Side-chain replacements in a minibinder for a Chlamydomonas ARID protein

The target is an ARID domain-containing protein from Chlamydomonas.

Target sequence: MDHPPLPGYTCRRPPLSACSEAQFYDDLCEFLTLLRGKTVERSKFPEAVLNGVSLDLFALYREVVSRGGFRVGNGINWKGQVFPRMRNWTESNKQTGVGNALKRHYQNYLWEYEVAHPEDVTLDRCVLCNARDREGGAADWLCCDCCENWVHHSCDKRPGLGQYKDYTQGNGRVYVCPSCSREQEAGEALKRQRTA

Starting minibinder sequence: MPRRLSRFERFLLSMRRLLRAARLRVSAARRDADDPDAEERVAAEAAEYLRRVDRVEPGSGKAFQLKRQFVRRLKRLFPDFADAFDGLQ

Backbone model:
């Protein structure tokens, strides 16, 4: 993966897992100042407001990169999972289209920053339960051979999948996630309908 | 100054040699088919794989899955070199 060079920019914040909000905003403002060619003043950043509060870019960034990054698009539940983690969220929020608004804000403030920090992006999130790791220990992970989505073996409740060791010995048993299995079954049903 | 190669550097070196040998065999038969960025694309995929696997217990099931994903990605990117990648599994 190519990293676009940005002259004069060196990331000064620690890894995201150890990063404070202040460290994140300082680094983001420096990045955007250099990217845009004009000063981004920390005391007025970000200028966007949502529900009367400055847009919570730190929460927005963390939640999106933990779900695979902006390129996942509508595979991320922007309204139901990202928004509730932001300081901007309220239970009484009746704002239509908040998911699209968050995507636009991400593209405006965070997309180029994410591209410059591929190490921030987490690809190991179970698409069945949306958790990265189980509390208290390592999970038994599978990667779909069709779509490359990650799942916990225990989260896929379909019968006949066998034991985790079947997927981690020898050449490894092929794993096809529930969504890809449904697509394959639909395709096979259409073939049988055509031939019958 | 000679230093010990990191696990990452040793892996990249073995990947480069393997893909270079495979590409040279294909190039001798199909001179115009070479991708001039092929080594850089492999290096990018290898760097991503190594960054992820370094956070995982060696020999674990997740390490197995990460390697399987990496090999599959290489085969998709370079289908003419698929035989060269079989030795990585």

All structures here are predicted, and every change in binding is computed from them rather than measured.

The first candidate carries Lys62→Asn in binder helix 3, and predicted affinity falls sharply. The lysine lies against target Trp141 and forms a salt bridge with target Asp124. Asparagine is shorter and neutral, and with it the binder has no reliably predicted position. In this sequence, nothing seems to make up for the lysine's contacts.

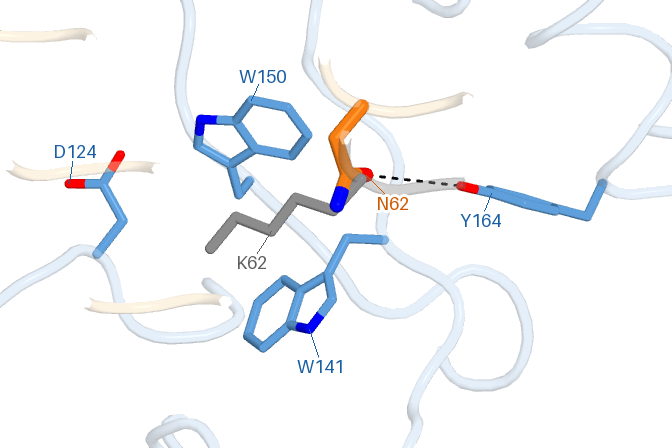
Lys62→Asn, with the old side chain in gray, the new one in orange, and target Asp124, Trp141, Trp150 and Tyr164 in blue. Throughout, dashed lines are the polar contacts of just the one model drawn; the text follows the consensus of the predictions, so the two can differ.

Glu39→Gln, in helix 2, leaves predicted affinity about the same. The binder shifts, but neither side chain keeps a steady contact with the target, so this charge appears to matter little. The starting design remains the parent sequence.

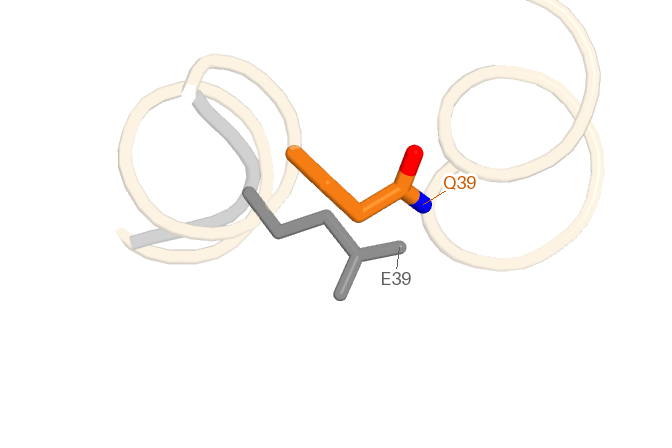
Glu39→Gln, with the old binder overlaid on the new pose and no target residue near enough to draw.

With Gly61→Ser, Phe64→Thr and Arg68→Asn together in helix 3, predicted affinity is essentially unchanged. Ser61 gains a hydrogen bond to the backbone of target Trp141. The small Thr64 touches only target Thr168, where the phenyl ring also reached Tyr167, Asn171 and Gly172. Asn68 bonds to the backbone of target Thr168 but lacks the arginine's salt bridge to target Asp145. Gains and losses may cancel as the binder moves, and the replacements are not kept.

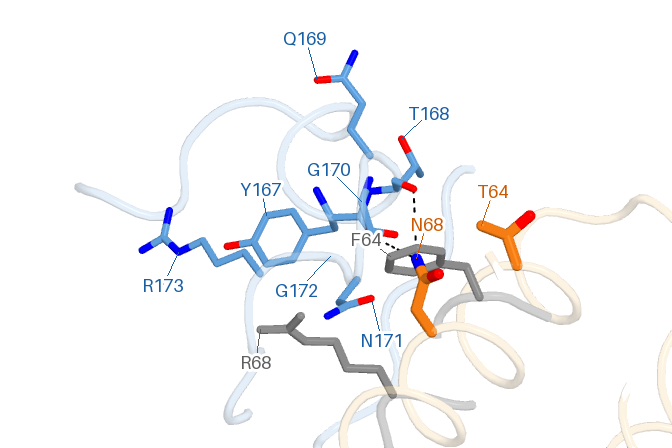
Arg68→Asn and Phe64→Thr beside the target stretch from Tyr167 to Arg173.

The replacement Gln69→Tyr brings a large fall in predicted affinity. The glutamine, in helix 3, rests on target Cys143 and Trp150. A bulky, rigid ring may not fit there, though the modelled complex is too uncertain to show a clash.

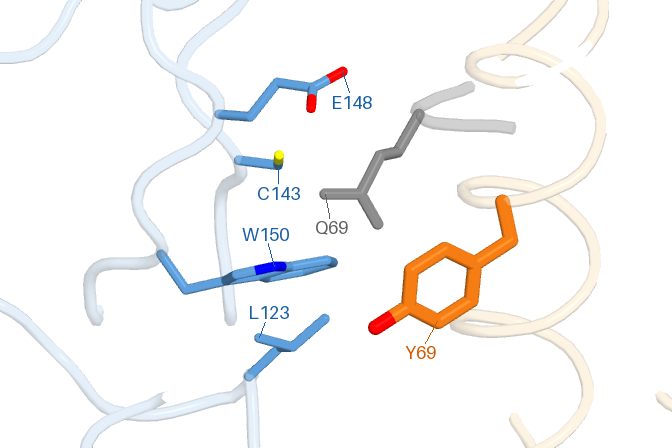
Gln69→Tyr overlaid on the parent pose, near target Leu123, Cys143, Glu148 and Trp150.

The next candidate combines Arg52→Ser, Phe64→Tyr and Gln69→Ser, and predicted affinity falls steeply. In the parent sequence, Arg52 of helix 2 touches target Leu123 and pairs with target Asp124. The two short serines plausibly give up this pairing and the packing at position 69, but no dependable binding geometry emerges, and no single replacement can be blamed.

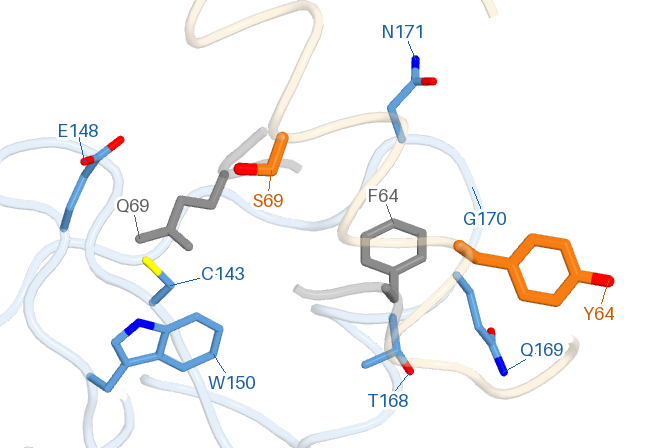
Phe64→Tyr and Gln69→Ser overlaid on the parent pose, with target Cys143, Glu148, Trp150 and Thr168 to Asn171.

Lys62→Asn returns alongside Arg68→Lys and Gln69→Leu, and predicted affinity holds level. Asn62 hydrogen bonds to target Tyr164 and to the backbone of target Ala139 and Trp141. Lys68 preserves the salt bridge to target Asp145, while Leu69 lies against target Cys143, Glu148 and Trp150. Since Asn62 alone is so costly, one or both companions apparently help accommodate it. The parent sequence stays as it is.

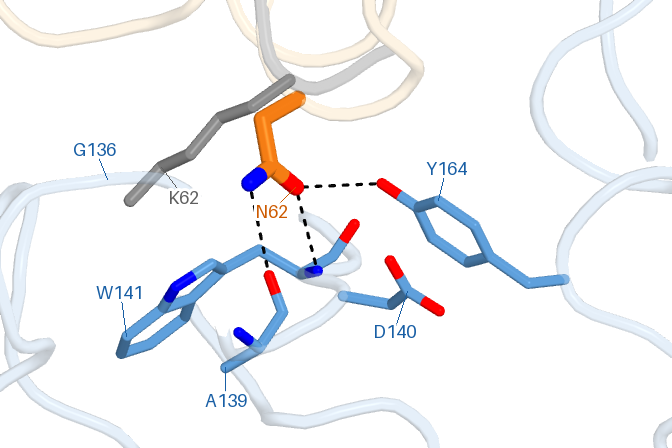
Lys62→Asn, with the old binder overlaid on the new pose, near target Ala139, Asp140, Trp141 and Tyr164.

Ala44→Met, Gln65→Phe and Arg72→His together lower predicted affinity. Position 44, in helix 2, has no lasting target contact either way. Phe65 touches more of the target, including Trp141 and Thr168, but cannot make the glutamine's hydrogen bonds to the backbone of target Cys143 and Tyr167. His72 stays against target Asp145 but loses the salt bridges to it and to Glu148. Either polar loss could account for the fall.

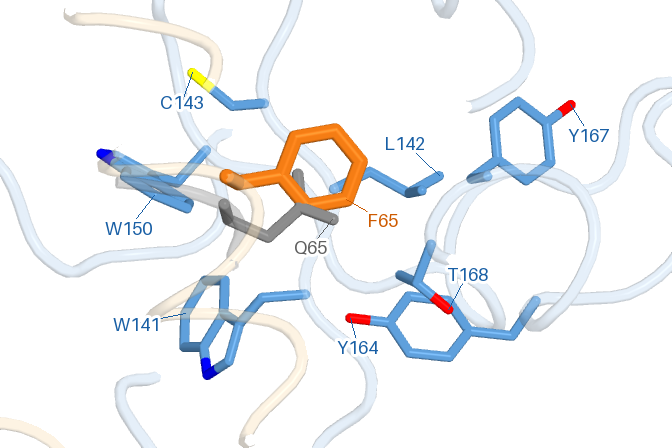
Gln65→Phe, with the old binder overlaid on the new pose, among target Trp141, Leu142, Cys143, Trp150 and Tyr167.

For Phe64→Tyr, Leu66→Val and Gln69→Leu, predicted affinity falls a long way. The original Leu66 and Gln69 both lean on target Trp150. Valine is shorter than leucine and less suited to a helix, which may weaken this patch, but the candidate cannot be placed with confidence and the cause stays open.

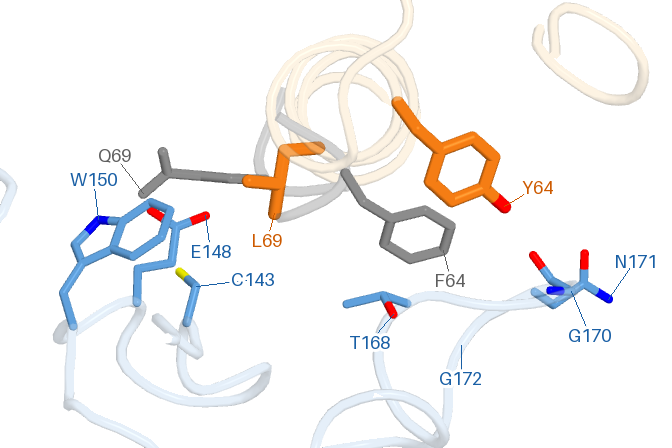
Phe64→Tyr and Gln69→Leu overlaid on the parent pose, with target Cys143, Glu148, Trp150, Thr168 and Asn171.

Arg76→Val alone sends predicted affinity far down. This helix 3 arginine forms a salt bridge with target Glu148 and hydrogen bonds to the backbone of target Asp145 and Cys146. Valine can do neither, and the prediction finds no convincing arrangement, suggesting that this acidic patch needs a long, positive partner.

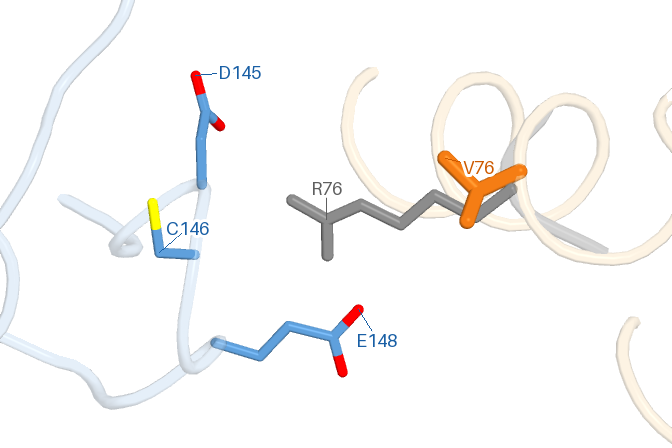
Arg76→Val beside target Asp145, Cys146 and Glu148.

With Gly61→Ala, predicted affinity falls heavily. Glycine only grazes target Tyr164 and Thr168, and alanine just brushes Tyr164. Yet the binder moves: its Arg52 and Lys62 lose their salt bridges to target Asp124, with Arg52 turning to target Glu148, and its Phe64 leaves target Tyr167. Serine is tolerated here in an earlier combination that loses the same bridges, so neither size nor those losses fully explain the result.

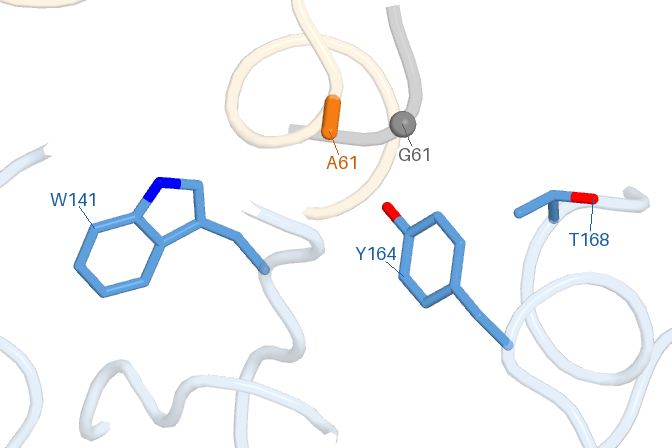
Gly61→Ala near target Trp141, Tyr164 and Thr168.

The next candidate joins Glu57→Tyr, Phe64→Tyr and Gln69→Leu, and predicted affinity rises. Loop position 57 makes no stable target contact before or after. Tyr64 keeps a ring against target Tyr167 and Thr168 and reaches Gln169. Leu69 offers a nonpolar surface to target Cys143 and Trp150 and also touches Glu148. The binder shifts, bringing its Arg7 to target Glu135, while its Arg52 and Lys62 give up their bridges to target Asp124. Tyr64 and Leu69 also appear in the poorly rated Val66 candidate, so the credit belongs to the combination. This becomes the parent sequence.

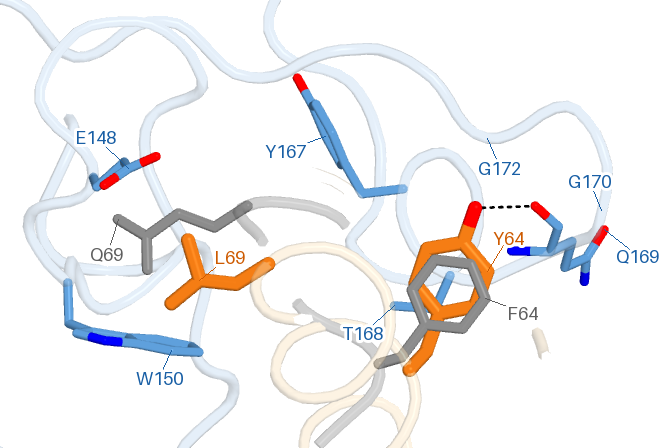
Phe64→Tyr and Gln69→Leu with target Glu148, Trp150, Tyr167, Thr168 and Gln169.

On this parent sequence, Lys62→Asn raises predicted affinity. The lysine has by now left target Asp124 and Trp141 and pairs with target Asp133. Asparagine regains the contact with Trp141, hydrogen bonds to the backbone of target Ala139 and Trp141, and bonds to target Tyr164 through both side chain and backbone. The binder moves again, its Arg4 pairing with target Glu135 and its Ser6 bonding to Asp133. The short amide seems to suit this site once other replacements let it settle there, and it is carried forward.

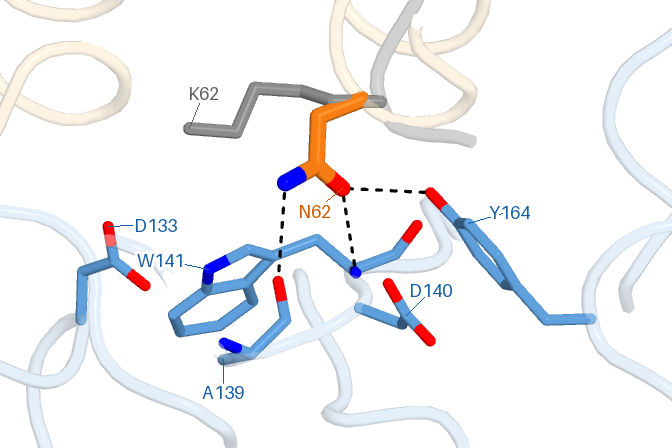
Lys62→Asn among target Asp133, Ala139, Asp140, Trp141 and Tyr164.

Arg20→His, Ala28→Arg and Leu66→Val make no clear difference to predicted affinity. In helix 1, His20 trades a salt bridge with target Glu119 for contact with target Val115, and position 28 stays out of the interface. Val66 only skims target Trp150, where leucine rested against it. A new salt bridge from binder Arg17 to target Asp2 may help offset these losses in the shifted complex. The candidate is set aside.

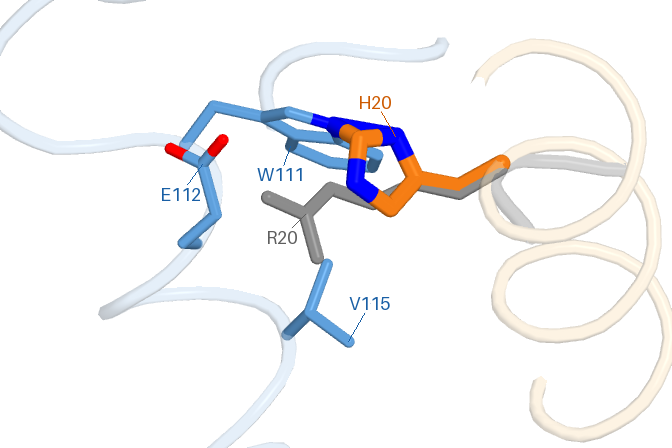
Arg20→His, with the old binder overlaid on the new pose, near target Trp111, Glu112 and Val115.

When Leu5→Asp, Arg16→Val and Leu19→Arg are combined, predicted affinity falls sharply. The charged Asp5 loses the loop's nonpolar contact with target Leu123. In helix 1, Val16 lacks the arginine's salt bridge to target Asp124 and its hydrogen bond to the backbone of target Val121. Position 19 gives up only a glancing contact with target Asp2. The first two losses look the likelier causes, though neither is tested alone.

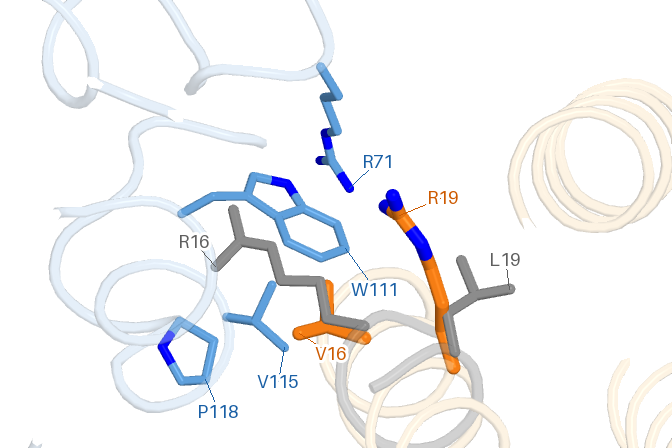
Arg16→Val and Leu19→Arg, with the old binder overlaid on the new pose, near target Arg71, Trp111, Val115 and Pro118.

Met15→Arg, in helix 1, produces a large fall in predicted affinity. The methionine has no steady target contact and the candidate's placement is uncertain, so contacts offer no explanation. A charge here might disturb the binder's own packing.

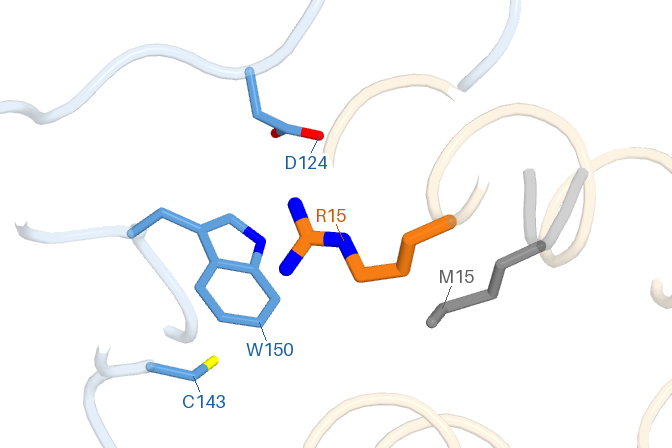
Met15→Arg overlaid on the parent pose, with target Asp124, Cys143 and Trp150.

After Gln65→Met, predicted affinity stays about where it is. Methionine gives up the hydrogen bonds to the backbone of target Cys143 and Tyr167, but still lies on target Leu142 and Trp150 and adds packing against Tyr167 and Thr168. A flexible nonpolar chain may recover through fit what it loses in polar bonds. The replacement is not kept.

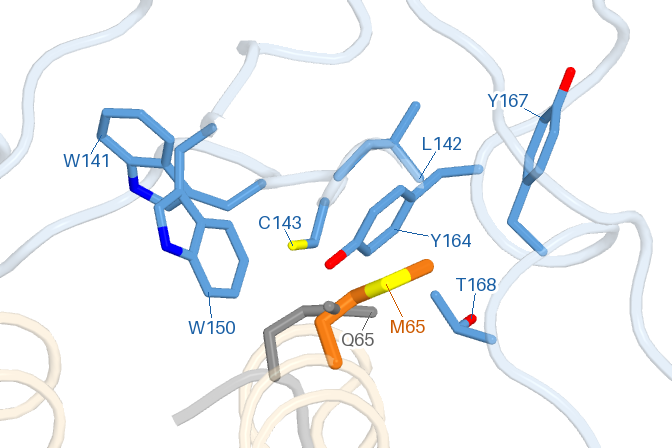
Gln65→Met among target Leu142, Cys143, Trp150, Tyr167 and Thr168.

The best design overall carries Glu57→Tyr, Lys62→Asn, Phe64→Tyr and Gln69→Leu. Its predicted affinity is far above that of the starting design, and its interface is modelled with confidence.

Final sequence: MPRRLSRFERFLLSMRRLLRAARLRVSAARRDADDPDAEERVAAEAAEYLRRVDRVYPGSGNAYQLKRLFVRRLKRLFPDFADAFDGLQ

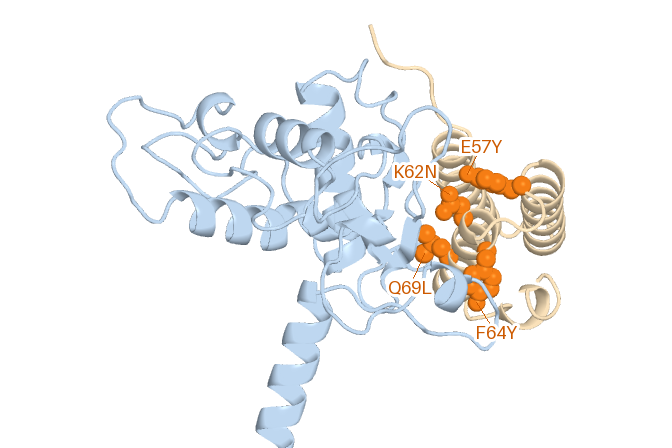
The final complex, with the target in pale blue, the binder in pale orange and the side chains that differ from the start as orange spheres.

The predictions favor a binder whose helix 3 combines hydrogen bonding, nonpolar packing and positive charge. Asn62 bonds to target Ala139, Trp141 and Tyr164, though it is an advantage only in the company of Tyr57, Tyr64 and Leu69. An aromatic ring at binder position 64 covers target Tyr167 and Thr168, and leucines at 66 and 69 meet target Trp150. Binder position 65 accepts glutamine or methionine. Long positive side chains at 68, 72, 73 and 76 face target Asp145 and Glu148, with the clearest evidence for Arg76. The binder's opening loop and helix 1 add a second surface, including Leu5 on target Leu123, Phe8 and Leu12 on target Trp150, and Arg16 paired with target Asp124.

As single replacements in the sequences tested, the predictions disfavor tyrosine at 69, valine at 76, alanine at 61 and arginine at 15. They also disfavor the combinations that remove Leu5 with Arg16, Gln65 with Arg72, or put serines at both 52 and 69. Valine at 66 appears in both a neutral and a much poorer candidate, so it, like asparagine at 62, is best judged together with the rest of the sequence.